# Antibody Fv designs against an AraC-like ligand binding domain-containing protein

The target is an AraC-like ligand binding domain-containing protein from Mucilaginibacter.

Target sequence: MNTLTPFNMTELLHNDHYKIATIELAAGTNMPRHFSDCEGFLIVEKGSALLIYPGQTFELSSGSNLSIPPNEHHLIKVIEDFKAYLVLGNKSSVTFPNLS

Starting Fv, numbered sequentially along each chain: VH: DVQLQESGPSLVKPSQTLSLTCSVTGDSVTNIVLSWIRKFPGNRLEYMGYVTPSGKTLYNPSLKSRISITRDTSKNQYYLDLNSVTTEDTATYYCANIKLDYWGQGTLVTVSA VL: DIVLTQSPATLSVTPGNSVSLSCRASQSVNAKLHWYQQKSHESPRLLIKFVSTRESGIPSRFSGSGSGTDFTLSINSVETEDFGMYFCQQDYKNPPTFGGGTKLEIK

Co-folded model of the target and the binder:
Amino acid sequence: MNTLTPFNMTELLHNDHYKIATIELAAGTNMPRHFSDCEGFLIVEKGSALLIYPGQTFELSSGSNLSIPPNEHHLIKVIEDFKAYLVLGNKSSVTFPNLS
Amino acid sequence: DVQLQESGPSLVKPSQTLSLTCSVTGDSVTNIVLSWIRKFPGNRLEYMGYVTPSGKTLYNPSLKSRISITRDTSKNQYYLDLNSVTTEDTATYYCANIKLDYWGQGTLVTVSA
Amino acid sequence: DIVLTQSPATLSVTPGNSVSLSCRASQSVNAKLHWYQQKSHESPRLLIKFVSTRESGIPSRFSGSGSGTDFTLSINSVETEDFGMYFCQQDYKNPPTFGGGTKLEIK
Repeated sequence: MNTLTPFNMTELLHNDHYKIATIELAAGTNMPRHFSDCEGFLIVEKGSALLIYPGQTFELSSGSNLSIPPNEHHLIKVIEDFKAYLVLGNKSSVTFPNLS
Repeated sequence: DVQLQESGPSLVKPSQTLSLTCSVTGDSVTNIVLSWIRKFPGNRLEYMGYVTPSGKTLYNPSLKSRISITRDTSKNQYYLDLNSVTTEDTATYYCANIKLDYWGQGTLVTVSA
Repeated sequence: DIVLTQSPATLSVTPGNSVSLSCRASQSVNAKLHWYQQKSHESPRLLIKFVSTRESGIPSRFSGSGSGTDFTLSINSVETEDFGMYFCQQDYKNPPTFGGGTKLEIK
């Protein structure tokens, strides 16, 4: 399957309560600036990245896990080939305000 | 307030290693992601790379064979080593945070025989 | 590498007049395009982030616009303290890159 998204995101599970997706990004790339309308939970399997908010930057590595606040713009800059899982509410949406 | 200040020799001979230190001072400032940038004569800016608090790095590919960025988090100091310099490495060197919204004053390094 | 081409290289202006500085990217930068000012003997100063968002403390006479590969920094009613170098910068792909700069000077 040829994906047209700016990053590799694959849905693993979507039920009546939540959905789980994987995110895979190569070193030196990033996700576009974005936000979600609900709280998410990010679990890093491998690699490393920076999670950048307007006021703070978090370093992510294998085993990192953290809550992603709703409605806050952030971006991810990848340091080493990165794979993570993102858990979201089953009706959540993600907005990329600057993607044309 | 957070302050970044570059220090090191102002003159380096060709083929040697250019070594600079960025010192971070100020209230409650620890463990930042630190970038190095340089400005050549003629006003061209080049992003060199960064180092994270855990020591992970991402370098400009054009410099990858010669560059090392390291840190000592206990001292809030960050280091740039650039190997095998030539006169083309003459530039003003800056440290800055990852977002490039906070910069040091810069230090001019001249590479000359 | 993503090449940012700034034009004009030099822009002469009488204080009080308005100007526009151009930055063109060799490919889409996904709105990760920022503008910096650098005056003589100073460090670069972030003016505009993400195409159009003014950094805190930057006067409202500075504004940014554009999309895709074409971006503009506008200075409405240039003041004497505005003379100096202006750089665009992309942070979409490694390595981050800067444009060659536009020198804003007094006419």

All structures here were computed, and every statement about binding is a prediction rather than a measurement.

## 1. Heavy-chain K56Y and light-chain N94R

Heavy-chain Lys56, in CDR-H2, packed against target Ser48, Ile79 and Glu80 and made a salt bridge with Glu80. Light-chain Asn94, in CDR-L3, lay against target Gly28, sharing a main-chain hydrogen bond.

With both replaced, the design scored far below the starting baseline and could not be placed reliably on the target. Tyrosine cannot keep the salt bridge, and arginine may crowd Gly28, so either could be responsible.

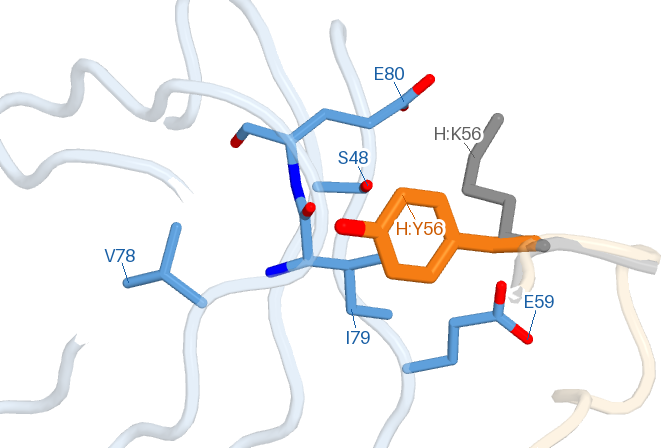
Heavy-chain K56Y overlaid on the earlier pose near target Ser48, Ile79 and Glu80, with the old side chain gray, the new one orange and target residues blue. Each close-up shows one of several predicted models, with close polar atoms joined by dashes; the text goes by what most predictions agree on, which may be fewer bonds.

## 2. Light-chain F50L

Light-chain Phe50, in CDR-L2, rested on target Arg33 and Leu75. Substituting leucine left predicted affinity essentially unchanged, and phenylalanine stayed. Leucine only grazed Leu75, which suggests that the ring's packing contributed little.

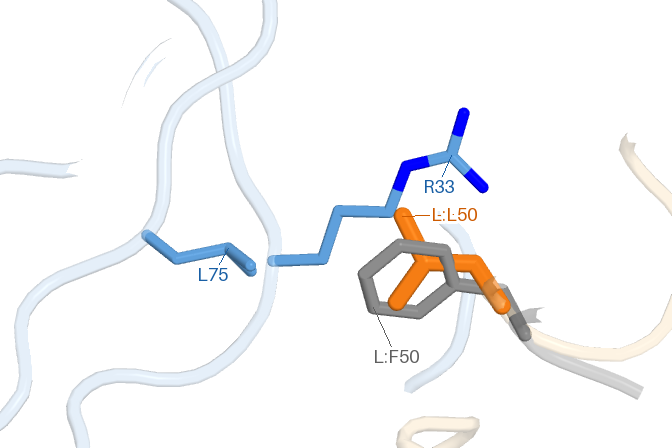
Light-chain F50L beside target Arg33 and Leu75.

## 3. Light-chain Y92W

Light-chain Tyr92, in CDR-L3, made a backbone hydrogen bond to target Asn30. Tryptophan here was predicted to boost binding, and this design became the baseline.

Trp92 kept the hydrogen bond and also packed against target Asn30 and Pro32, while light-chain Lys32 settled onto target Leu75. The added packing probably helped, since proline offers a good surface for an aromatic ring.

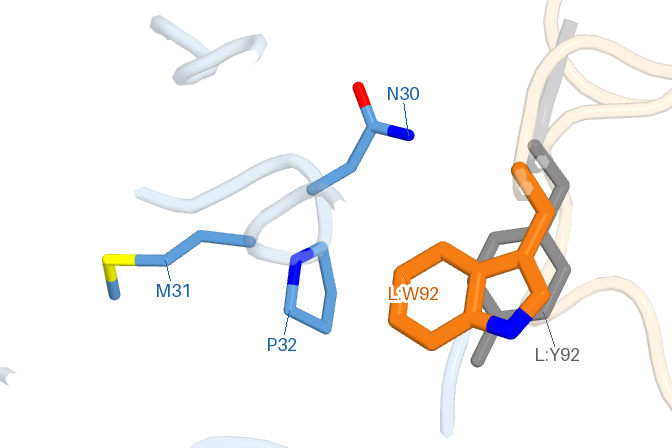
Light-chain Y92W with target Asn30, Met31 and Pro32.

## 4. Heavy-chain T52A and L58M

In CDR-H2, heavy-chain Thr52 packed against target Glu59 and hydrogen-bonded to it, while Leu58 brushed target Gly28, Val78 and Ile79. Predicted affinity decreased with these substitutions, and neither was kept.

Ala52 only skimmed target Leu50, Glu59 and Ile79, and Met58 found no lasting contact. Elsewhere, heavy-chain Lys56 gained packing on target Glu80, and light-chain Lys32 came close to the like-charged target Lys77. Losing the threonine hydroxyl is a plausible cause, although the pair cannot be separated.

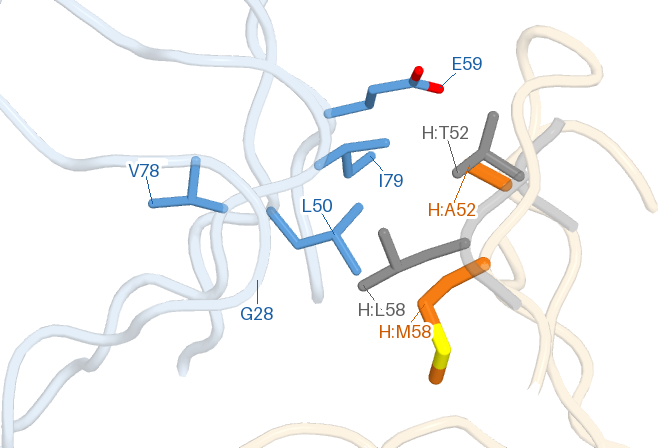
Heavy-chain T52A and L58M among target Gly28, Leu50, Glu59, Val78 and Ile79.

## 5. Heavy-chain T52L and P53L

This design replaced heavy-chain Thr52, the partner of target Glu59, along with Pro53, which touched that glutamate only lightly. It was expected to be a much weaker binder than the baseline, and no dependable pose emerged. Leucine cannot donate a side-chain hydrogen bond to Glu59, and removing the proline may also have loosened CDR-H2.

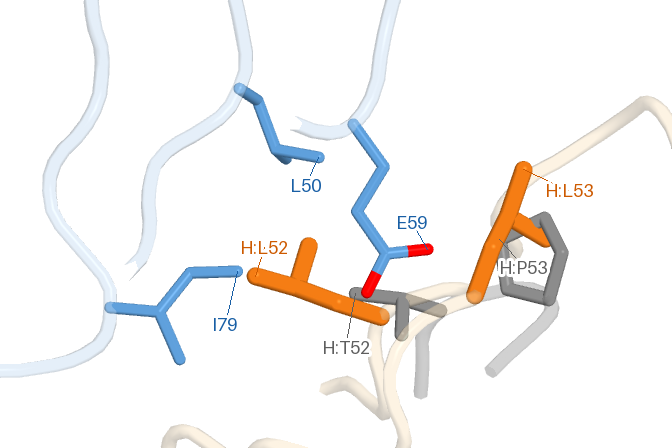
Heavy-chain T52L and P53L overlaid on the earlier pose near target Leu50, Glu59 and Ile79.

## 6. Heavy-chain T57F and light-chain F50Y

Heavy-chain Thr57 made glancing contact with target Ile79, and light-chain Phe50 lay on target Arg33 and Leu75. The double substitution scored below the baseline and was dropped.

Phe57 made no more of Ile79 than threonine had, and Tyr50 packed only on Leu75. Heavy-chain Lys99 lost its hydrogen bond to the backbone of target Pro54, and light-chain Lys32 left Leu75. Because F50L had given up Arg33 without penalty, these more distant losses may be the better explanation.

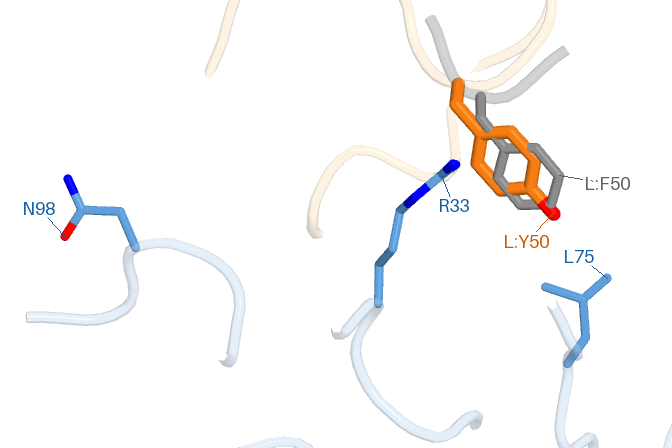
Light-chain F50Y with target Arg33, Leu75 and Asn98.

## 7. Heavy-chain Y50K and S54H

Heavy-chain Tyr50 covered target Leu50 and Ile79, and Ser54 hydrogen-bonded to target Glu59 through both backbone and side chain. Predicted affinity decreased sharply when they were replaced, leaving the pose uncertain and the baseline in place. Lysine would put a charge on a hydrophobic patch near target Lys77, and histidine may be too large to reproduce the serine's bonding.

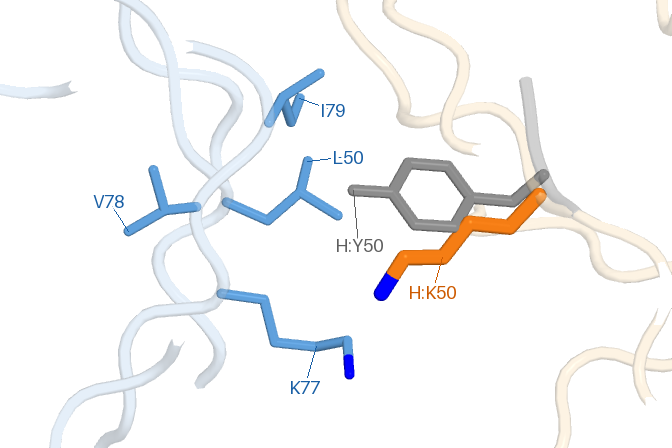
Heavy-chain Y50K overlaid on the earlier pose near target Leu50, Lys77, Val78 and Ile79.

## 8. Heavy-chain L58E

Heavy-chain Leu58 had only marginal contact with target Gly28, Val78 and Ile79. Glutamate in its place was predicted to diminish binding greatly and was not retained.

Glu58 formed a salt bridge with target Lys77, but light-chain Asp91 lost its own to that lysine, and heavy-chain Lys56 lost its bridge to target Glu80. Light-chain Lys32 also came off target Leu75. New heavy-chain contacts, including Tyr50 on Lys77 and Lys99 with the backbone of target Tyr53, did not compensate. The new acid seems to have competed for an already paired lysine and disturbed the surrounding network.

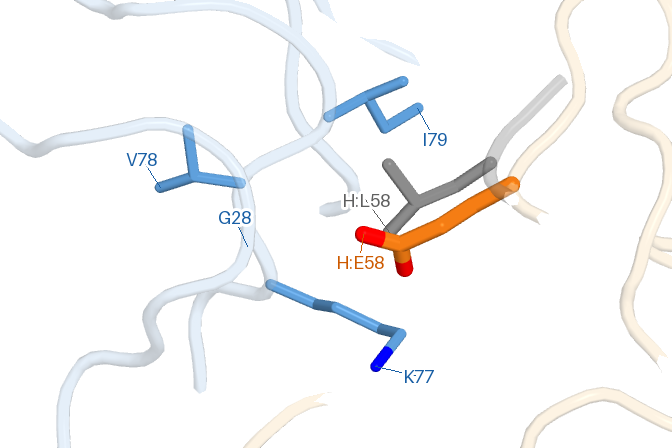
Heavy-chain L58E with target Gly28, Lys77, Val78 and Ile79.

## 9. Heavy-chain T52Y

Here heavy-chain Thr52, hydrogen-bonded to target Glu59, was changed on its own. The tyrosine design scored far below the baseline, with no trustworthy placement, and was set aside. Tyrosine has a hydroxyl too, but carries it at the far end of a bulky ring. Together with the alanine and leucine designs, this suggests that the site needs a small hydrogen-bond donor.

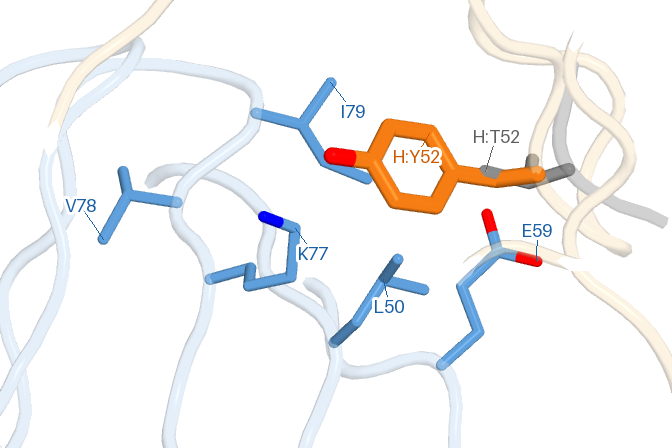
Heavy-chain T52Y overlaid on the earlier pose near target Leu50, Glu59, Lys77, Val78 and Ile79.

## 10. Heavy-chain Y50G and L58N

Heavy-chain Tyr50 packed on target Leu50 and Ile79, with Leu58 at the fringe of the same surface. Replacing both was expected to give a far weaker binder, so the baseline stood. The complex could not be modelled with confidence. Glycine would leave the hydrophobic patch uncovered, though the asparagine may share the blame.

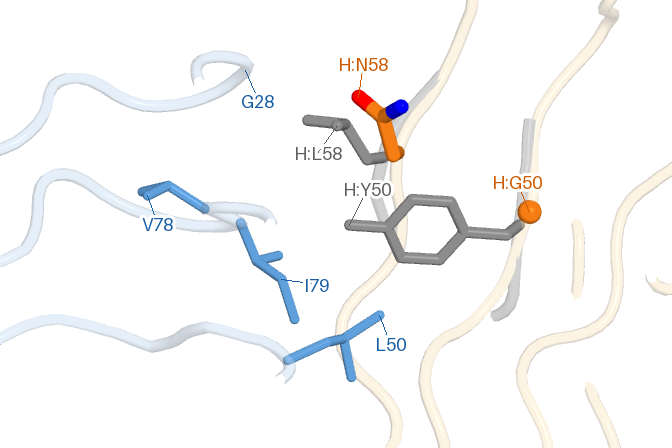
Heavy-chain Y50G and L58N overlaid on the earlier pose near target Gly28, Leu50, Val78 and Ile79.

## 11. Light-chain K32E

Light-chain Lys32, in CDR-L1, packed against target Leu75. Reversing its charge produced a large increase in predicted affinity, and the design became the new baseline.

The direct contacts do not explain this. Glu32 only brushed target Asn30, Pro32 and Arg33, and light-chain Trp92 lost its backbone hydrogen bond to that asparagine. The likely reason is electrostatic: with target Arg33 and Lys77 nearby, a lysine would be repelled where a glutamate is attracted.

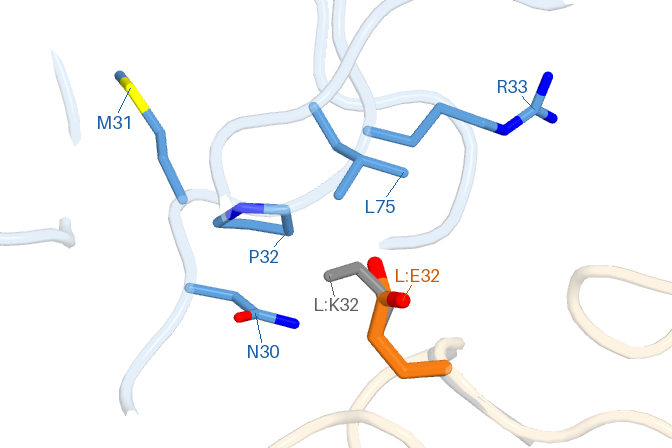
Light-chain K32E with target Asn30, Met31, Pro32, Arg33 and Leu75.

## 12. Light-chain A31G and T53E

Light-chain Ala31, in CDR-L1, packed on target Asn98, and Thr53, in CDR-L2, just reached target Arg33. This pair scored above the baseline, and both substitutions were carried forward.

Glu53 made a salt bridge with Arg33, Gly31 retained only a light touch on Asn98, and light-chain Glu32 gained a hydrogen bond to target Asn30. The salt bridge is the most obvious explanation, but glycine may also have let CDR-L1 adjust.

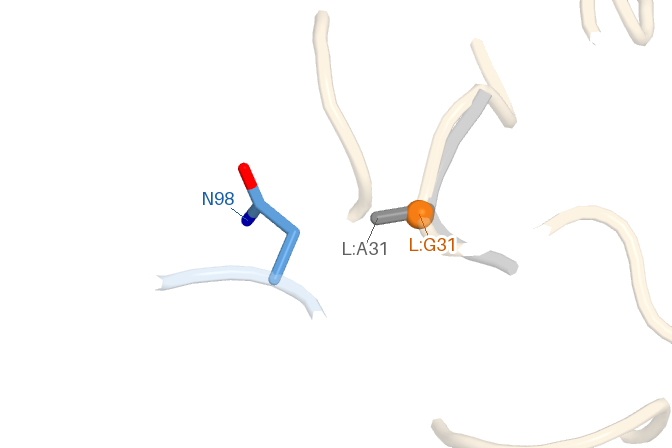
Light-chain A31G beside target Asn98.

## 13. Light-chain G31P and K93R

Light-chain Gly31 and Lys93 made only faint contact with target Asn98 and Gly28, respectively. The design with proline and arginine scored level with the baseline and was not adopted.

Pro31 packed on target Pro32 and Asn98, and Arg93 on target Thr29. Light-chain Asn30 traded packing on target Leu99 for a hydrogen bond to the Asn98 backbone. Meanwhile, light-chain Glu32 lost its hydrogen bond to target Asn30, and Trp92 slipped off target Phe7. The gains and losses apparently cancelled.

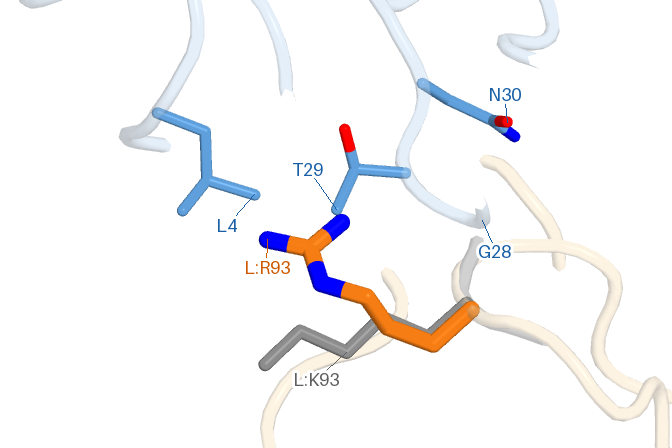
Light-chain K93R with target Leu4, Gly28, Thr29 and Asn30.

## 14. Light-chain W92Y

Light-chain Trp92 now packed against target Phe7, Asn30 and Pro32. Restoring tyrosine made no appreciable difference to predicted affinity, and tryptophan remained.

Tyr92 missed Phe7 but packed on Asn30 and Pro32, which it had not done in the starting design. Light-chain Asn30 and Glu32 added packing on target Pro32 and Asn30, respectively. With CDR-L1 altered, either ring could apparently cover this surface, so tryptophan's earlier advantage seems to have depended on its neighbors.

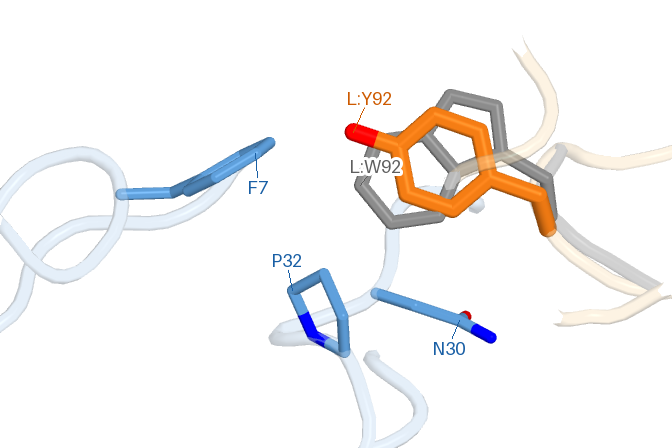
Light-chain W92Y with target Phe7, Asn30 and Pro32.

## 15. Heavy-chain I98T and light-chain D91A

Heavy-chain Ile98, in CDR-H3, packed on target Leu50, Ile52 and Lys77. Light-chain Asp91, in CDR-L3, had a salt bridge with Lys77 and a backbone hydrogen bond to target Asn30. Together the substitutions were predicted to diminish binding severely, and they were discarded.

Thr98 held no consistent contact, and Ala91 made only a backbone hydrogen bond to Lys77. Light-chain Glu32 took over the salt bridge and Trp92 regained its hydrogen bond to target Asn30, yet this was not enough. Lost hydrophobic packing may therefore have mattered, though neither substitution was tried alone.

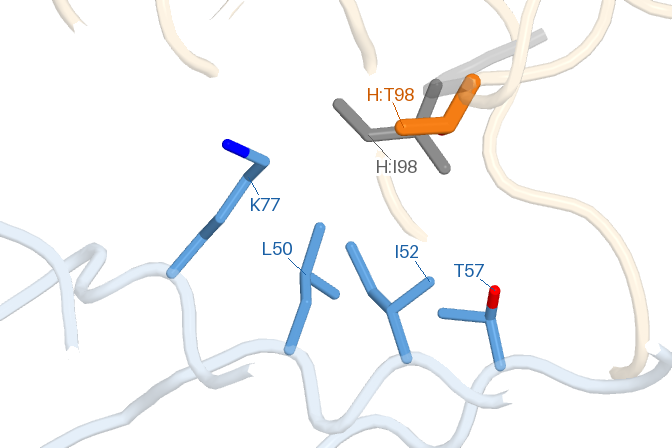
Heavy-chain I98T with target Leu50, Ile52, Thr57 and Lys77.

## The best design and what the target wants

The best was design 12, carrying light-chain A31G, K32E, T53E and Y92W with the heavy chain unchanged. It scored far above the starting Fv and had a confidently predicted interface.

Final sequence: VH: DVQLQESGPSLVKPSQTLSLTCSVTGDSVTNIVLSWIRKFPGNRLEYMGYVTPSGKTLYNPSLKSRISITRDTSKNQYYLDLNSVTTEDTATYYCANIKLDYWGQGTLVTVSA VL: DIVLTQSPATLSVTPGNSVSLSCRASQSVNGELHWYQQKSHESPRLLIKFVSERESGIPSRFSGSGSGTDFTLSINSVETEDFGMYFCQQDWKNPPTFGGGTKLEIK

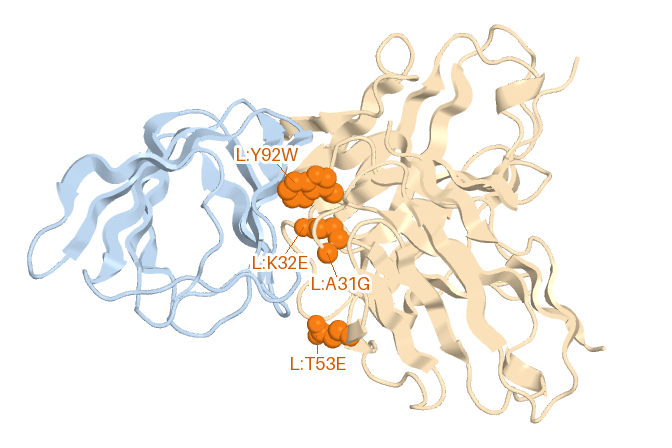
The final complex, with the target pale blue, the Fv pale orange and side chains that differ from the start shown as orange spheres.

On the heavy chain, the predictions favor hydrophobic cover for target Leu50, Ile52 and Ile79, supplied by Val33, Tyr50 and Ile98. They favor small hydroxyl side chains at positions 52 and 54 for target Glu59, with Lys56 paired to target Glu80 and Lys99 reaching target Ile52 and Pro54. Apart from position 52, these preferences rest on paired substitutions or modelled contacts alone.

On the light chain, they favor acids facing the target's basic residues: Glu32 above all, along with Glu53 at Arg33 and Asp91 at Lys77. Position 92 suits an aromatic ring over target Asn30 and Pro32, and Asn94 holds the backbone of target Gly28. Position 50 accepted either phenylalanine or leucine.

The predictions argue against lysine at light-chain 32, bulk at heavy-chain 52, stripping the hydrophobic cover, and an acid at heavy-chain 58, where a new salt bridge came at the expense of existing ones.